A single leucine, set in a loop of a lipoprotein from Neglectibacter timonensis, touches more of the starting minibinder than any other residue of the site. A proline and a phenylalanine, on separate loops, accompany it at the interface. All structures and effects described here are the expectations of a structure prediction model, and real binding may differ.

The target sequence is: MMKKSYFSLFLLTAALLLTGCAADKSAGPELRTYAYTASEEPVKPTLQFQEDGQFQFSYSVLSSQILCGAYEVQDDSLLLKAEGDSGIYVFRLNGEFLTFDAKASPKLPGFASIPDGAVFR

The 87-residue starting binder is: SEEAVARFLAEKYRELLARTREAVARGESELATILMIAETNRQRRRFIEENLSDPEVQKRYFEAAQDIIAEAVKVYKEARREAAERQ

Backbone model:
């Protein structure tokens, strides 16, 4: 069986899916650093987005790692797909702000002080 | 080895709690104390990574190290509250 035919079909299918995702960039987050400015922690939690479709989520200076991975926008939800089997963290897009949805996200370590509804600006 | 990592974590846990209480007693700033705690967590991660190769085993000890940090923060907050009550 010739692999050329299946390879071309897979490329067409992948291209259609990618085109659909790329068409909604105006609804995505800004390519900058958002901070939970109301935090009482001496170093504020931050969430940063990059041109390559990656995020960096620093939920606490106390953590030994920053959560990193690819993000996706579904309607007004921002899905952060953390690498290393760390789960999917959910934020709500609210124009200039992002709101943490703790109920839809994995539990953060107990030293992280980011409540449900925390506003990242 | 797991035995070496477990011994390291137990030893550093006791040390961290003592250092945290001492920092509050000396009136260290919150930022300085939190950065000290954060540095010990980075040291624990490095030690785990250097002494264990199986990612599933590493993950268990990363979680244990995070529990140690959570306890140190609890101790810190309690000590600060008690110090504030004396003022």
């Amino acid at each position: 069986m010739m692999k050329k035919s299946y390879f071309s079909l897979f490329l067409l299918t992948a291209a259609l899916l990618l085109t659909g995702c790329a068409a909604d960039k105006s609804a995505g987050p800004e390519l900058r650093t958002y901070a939970y400015t109301a935090s009482e922690e001496p170093v504020k939690p931050t969430l940063q987005f990059q041109e390559d479709g990656q995020f960096q989520f620093s939920y606490s200076v106390l953590s030994s790692q920053i959560l990193c991975g690819a993000y996706e926008v579904q309607d007004d939800s921002l899905l952060l797909k953390a690498e290393g089997d760390s789960g999917i963290y959910v934020f709500r897009l609210n124009g200039e702000f992002l709101t943490f949805d703790a109920k839809a996200s994995p539990k953060l370590p107990g030293f992280a002080s980011i409540p449900d509804g925390a506003v990242f600006r | 080895s797991e035995e070496a990592v477990a011994r390291f974590l137990a030893e550093k846990y006791r040390e961290l709690l003592a250092r945290t209480r001492e920092a509050v007693a000396r009136g260290e700033s919150e930022l300085a104390t939190i950065l000290m705690i954060a540095e010990t967590n980075r040291q624990r991660r490095r030690f785990i990574e250097e002494n264990l190769s199986d990612p599933e085993v590493q993950k268990r000890y990363f979680e244990a190290a995070q529990d140690i940090i959570a306890e140190a923060v609890k101790v810190y907050k309690e000590a600060r509250r008690e110090a504030a009550e004396r003022q």

The leucine, target L62, is surrounded by I34, I37 and A38 of binder helix 2 and I69 of helix 3, while binder N41 hydrogen-bonds to its backbone. Helix 2 also covers target P42 with E30, L31 and I34, and hydrogen-bonds to target S64 and Q65 through R45. Helix 3 lays Q66, I69 and V73 against target F111. This design serves as the current lead until a mutant improves on it.

The double mutant E30→M/Q66→E is predicted to bind more weakly. In the lead, binder E30 rests on target P42, and binder Q66 on target P109 and F111, but the mutant cannot be placed reliably. A new charge beside two nonpolar rings may be costly, although the effects of the two mutations cannot be separated.

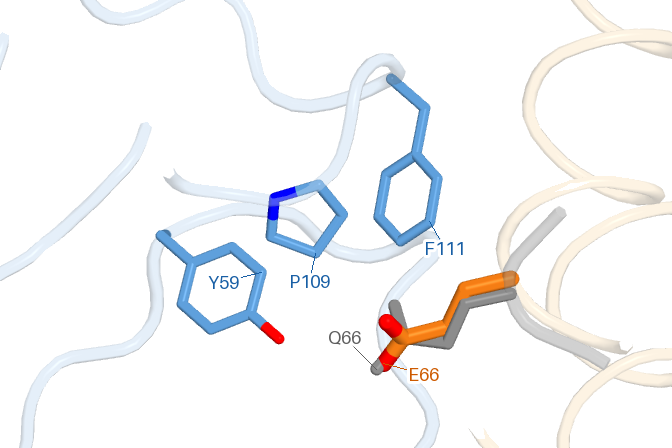
Binder mutation Q66→E, with the old side chain in gray, the new one in orange, and target Y59, P109 and F111 in blue. Each close-up shows one of several predicted models, with close polar atoms joined by dashes; some don't hold up in repeat predictions, and the text doesn't count them.

With A38→I, the design is much less likely to bind, by the model. The alanine's methyl group lies against target L62, and no dependable arrangement emerges for the isoleucine mutant. The helix probably approaches the loop too closely here to admit a larger, branched side chain.

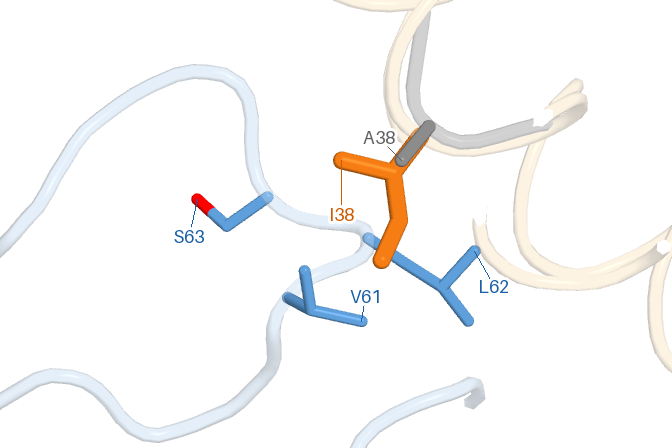
A38→I, with the mutant laid onto the earlier design's pose beside target V61, L62 and S63.

I34→W is predicted to tighten binding. The tryptophan keeps the isoleucine's contacts with target P42 and L62 and adds a hydrogen bond to target E41. An indole offers both a broad nonpolar face and an NH donor, which plausibly suits a hydrophobic patch with an acidic edge. This mutant becomes the current lead.

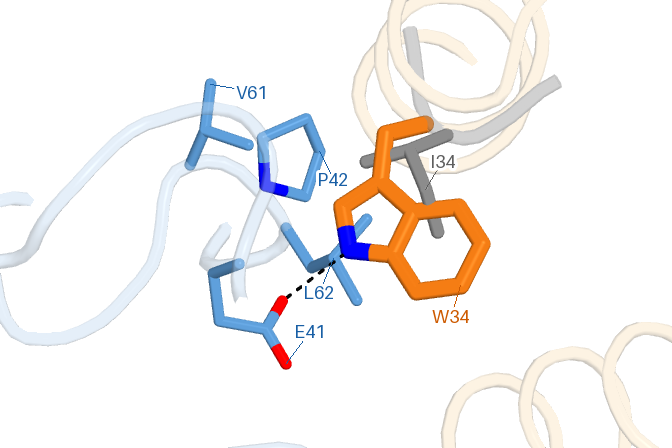
I34→W among target residues E41, P42, V61 and L62.

On helix 3, A70→F is computed to be unfavorable. The alanine only grazes target G110 and F111, whereas the phenylalanine presses against both. The contacts do not explain the loss, but they show that covering more of the target need not improve a prediction.

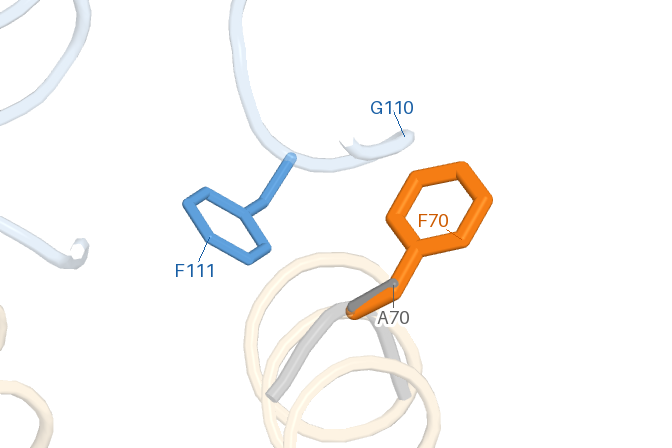
A70→F beside target G110 and F111.

The I69→M mutant is predicted to bind far more weakly. Binder I69 bridges target L62 and F111, and with methionine there the position of the binder becomes uncertain. Since both side chains are hydrophobic, shape is the likelier issue: a flexible, unbranched chain may fill the space between the two loops less well.

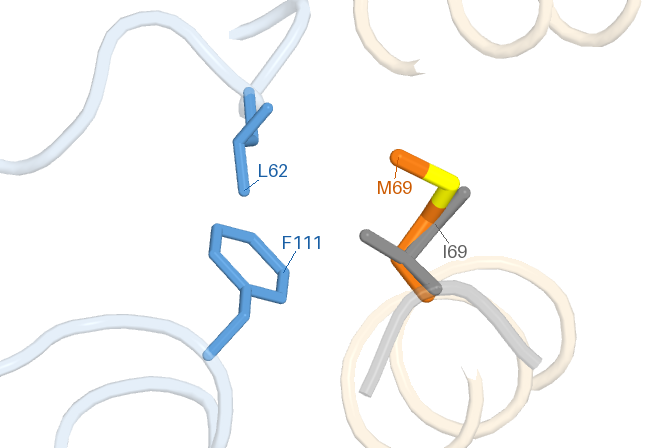
I69→M with target L62 and F111.

N41→Y leaves predicted binding essentially unchanged. The tyrosine gives up the hydrogen bond to the backbone of target L62 and leans on target S63 and F111 instead, while binder R45 loses its hydrogen bond and packing with target S64. New packing may roughly offset the lost polar contacts. The lead keeps N41.

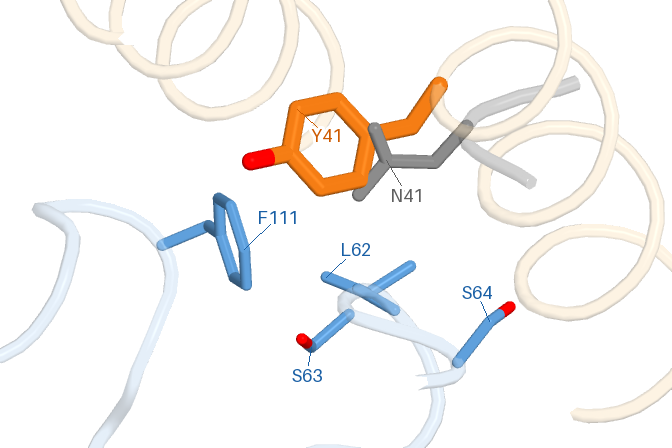
N41→Y near target L62, S63, S64 and F111.

By the model, R44→M makes the design more likely to bind. Neither arginine nor methionine holds a steady contact with the target, so the interface offers no direct explanation. An effect on the binder's own helix or charge is possible. M44 joins W34 in the current lead.

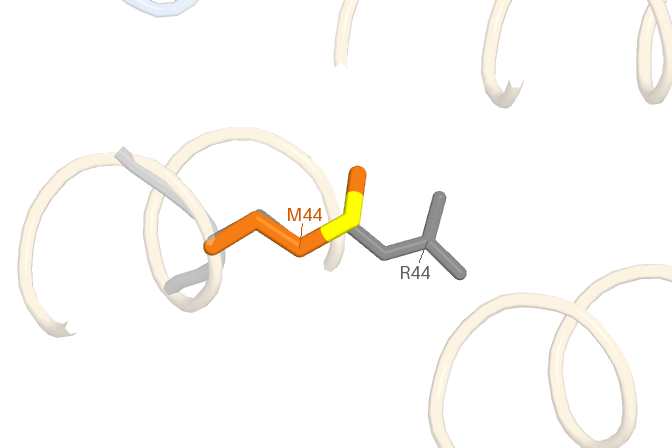
R44→M, with no target residue close enough to be drawn.

Together, I69→L/A70→E are computed to be strongly unfavorable. The leucine still touches target L62 and F111, and the glutamate, reaching further than alanine, meets F111 and hydrogen-bonds to the backbone of target G110. Elsewhere, binder R45 loses its packing on target S64 and its hydrogen bond to target Q65. Either mutation could be responsible, since changes at each position have already fared poorly alone.

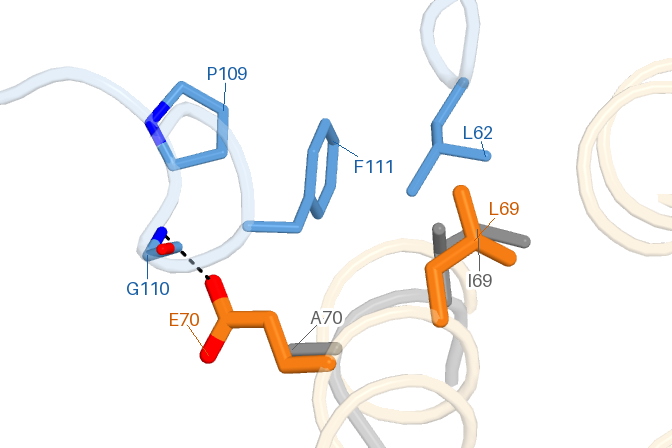
I69→L/A70→E with target L62, P109, G110 and F111.

Weaker binding is predicted for E30→D. Aspartate preserves both the charge and the contact with target P42, but the hydrogen bond between binder W34 and target E41 disappears. Position 30 lies one helical turn from W34, so drawing the carboxylate closer to the backbone may disturb that neighboring interaction.

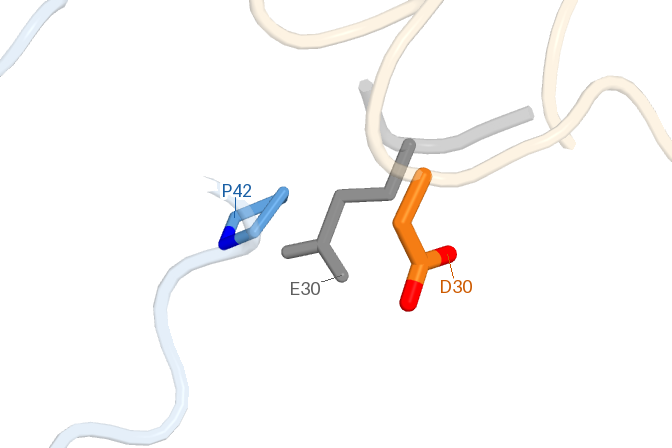
E30→D next to target P42.

The R42→P/R45→K mutant is far less likely to bind, according to the model. In the lead, binder R42 touches target S64 and binder R45 hydrogen-bonds to target S64 and Q65. Neither replacement maintains a contact, and the binder shifts on the target. Proline lacks the backbone NH that a helix relies on and may distort helix 2, though its effect is not isolated from the lysine's.

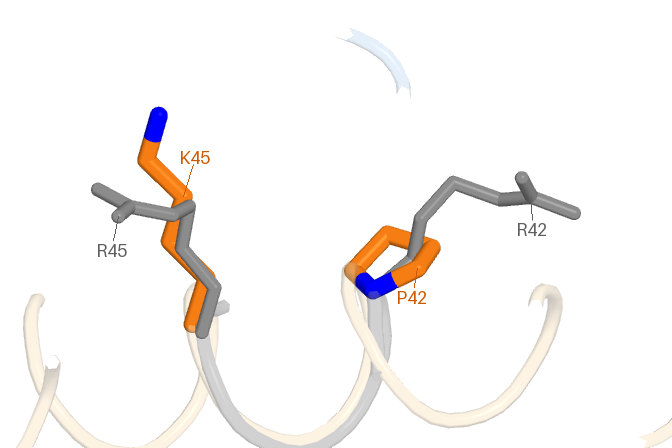
R42→P/R45→K, with the old binder laid onto the new pose and no target residue near enough to be drawn.

L31→H is predicted to weaken binding greatly. Binder L31 sits against target P42, whereas histidine only brushes that proline and target V43. The flat, more polar imidazole appears to be a poor substitute for an aliphatic side chain on this nonpolar surface.

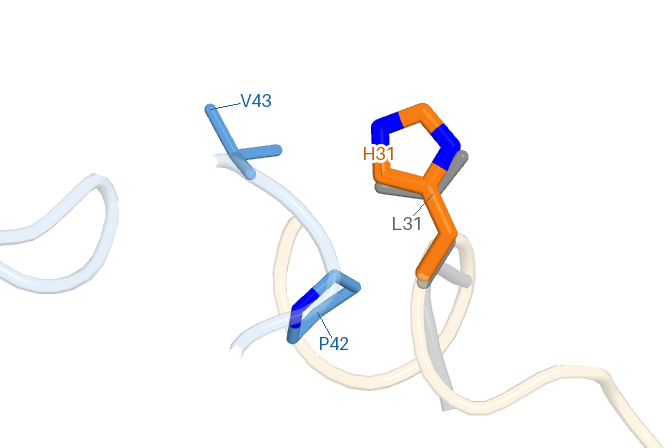
L31→H beside target P42 and V43.

For R45→N, the computed effect is about neutral. Asparagine still touches target S64 but makes neither of the arginine's hydrogen bonds, to target S64 and Q65. Those bonds therefore seem to contribute little on balance, which adds to the suspicion that proline drives the result of R42→P/R45→K. The lead retains R45.

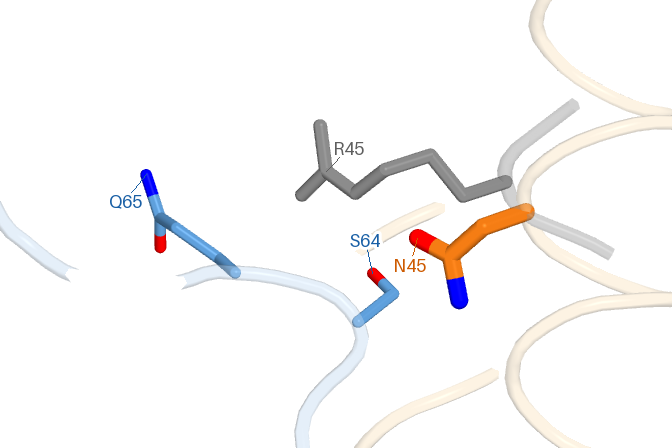
R45→N with target S64 and Q65.

A38→I, now made in the lead carrying W34 and M44, is computed to be highly unfavorable. Here the alanine only lightly touches target V61 and L62, and the mutant again has no trustworthy placement. A light contact need not mean spare room, and the same outcome in two backgrounds suggests a limit on size.

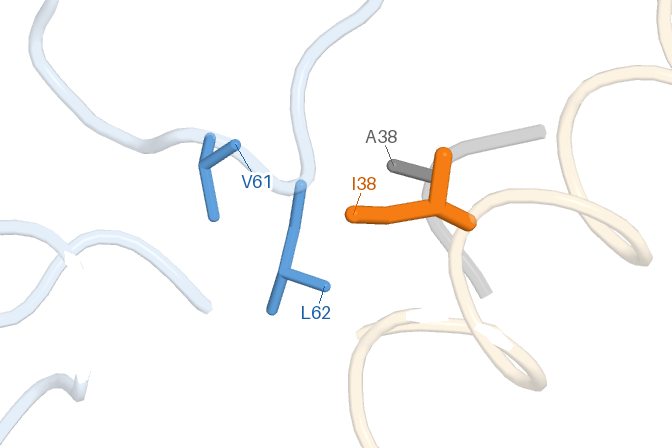
A38→I beside target V61 and L62.

The L31→I mutant is less likely to bind, by the model. Both isomers lie against target P42, so no lost contact accounts for the difference. Branching next to the backbone may fit the proline less closely, or suit the helix less well, than the more distant branch of leucine.

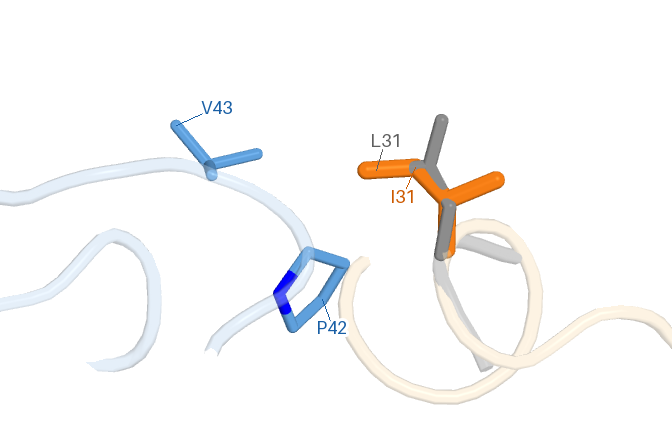
L31→I near target P42 and V43.

The pair E30→Q/N41→S is predicted to bind more tightly. Glutamine keeps the contact with target P42, while serine preserves the hydrogen bond to the backbone of target L62 and adds one to target S64. A short hydroxyl side chain may fit this loop well, and a neutral residue at position 30 may sit more easily near the acidic target E40 and E41. Neither mutation can be credited alone, and both pass into the current lead.

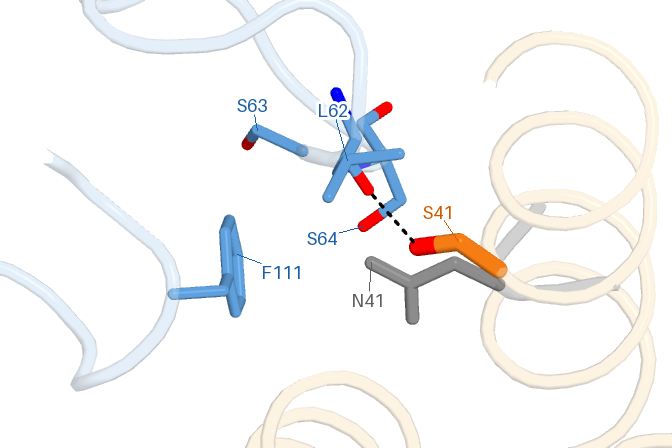
N41→S among target L62, S63, S64 and F111.

L31→Q is computed to be unfavorable. Glutamine still reaches target P42, as leucine does, but brings a polar amide to a nonpolar ring. Taken with the histidine and isoleucine mutants, this suggests that both the hydrophobicity and the shape of leucine matter here.

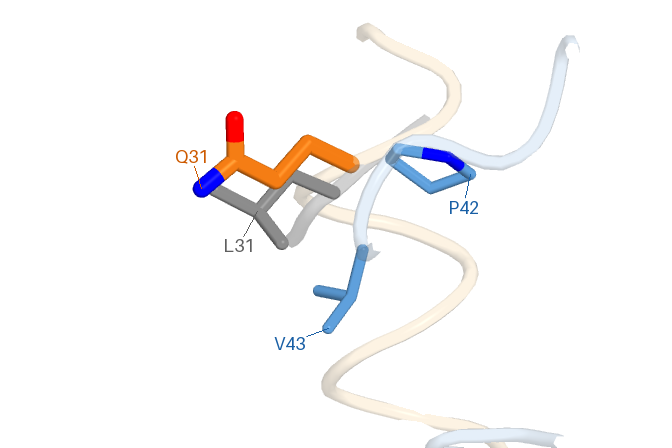
L31→Q with target P42 and V43.

The best design overall is thus E30→Q/I34→W/N41→S/R44→M, which is predicted to bind much more tightly than the starting binder and has a confidently modelled interface.

Its sequence is: SEEAVARFLAEKYRELLARTREAVARGESQLATWLMIAETSRQMRRFIEENLSDPEVQKRYFEAAQDIIAEAVKVYKEARREAAERQ

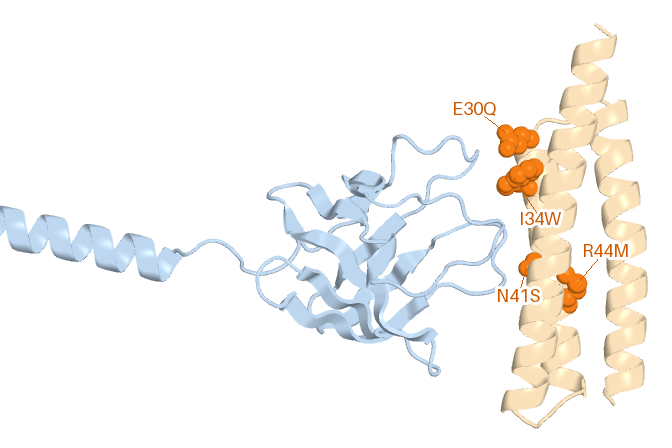
The whole final complex, with the target in pale blue, the binder in pale orange and the side chains that differ from the start as orange spheres.

Against this target, the predictions favor a binder that fits nonpolar side chains closely around target P42, L62 and F111. On binder helix 2, that means leucine at 31 against the proline, I37 and a small alanine at 38 against the leucine, and tryptophan at 34 spanning both while hydrogen-bonding to target E41. On helix 3, isoleucine at 69 links target L62 to F111, flanked by Q66 on target P109 and F111 and a small A70 on target G110.

Around this core, the model prefers glutamine at binder position 30 together with serine at 41, which hydrogen-bonds to the loop bearing target L62 and S64. It also favors methionine at 44, despite the lack of a steady contact. Position 41 tolerates tyrosine and position 45 asparagine, so these sites appear more forgiving than the nonpolar ones. The predictions argue against added bulk at 38 or 70, methionine at 69, polar or β-branched residues at 31, aspartate at 30 and, less certainly, proline within helix 2.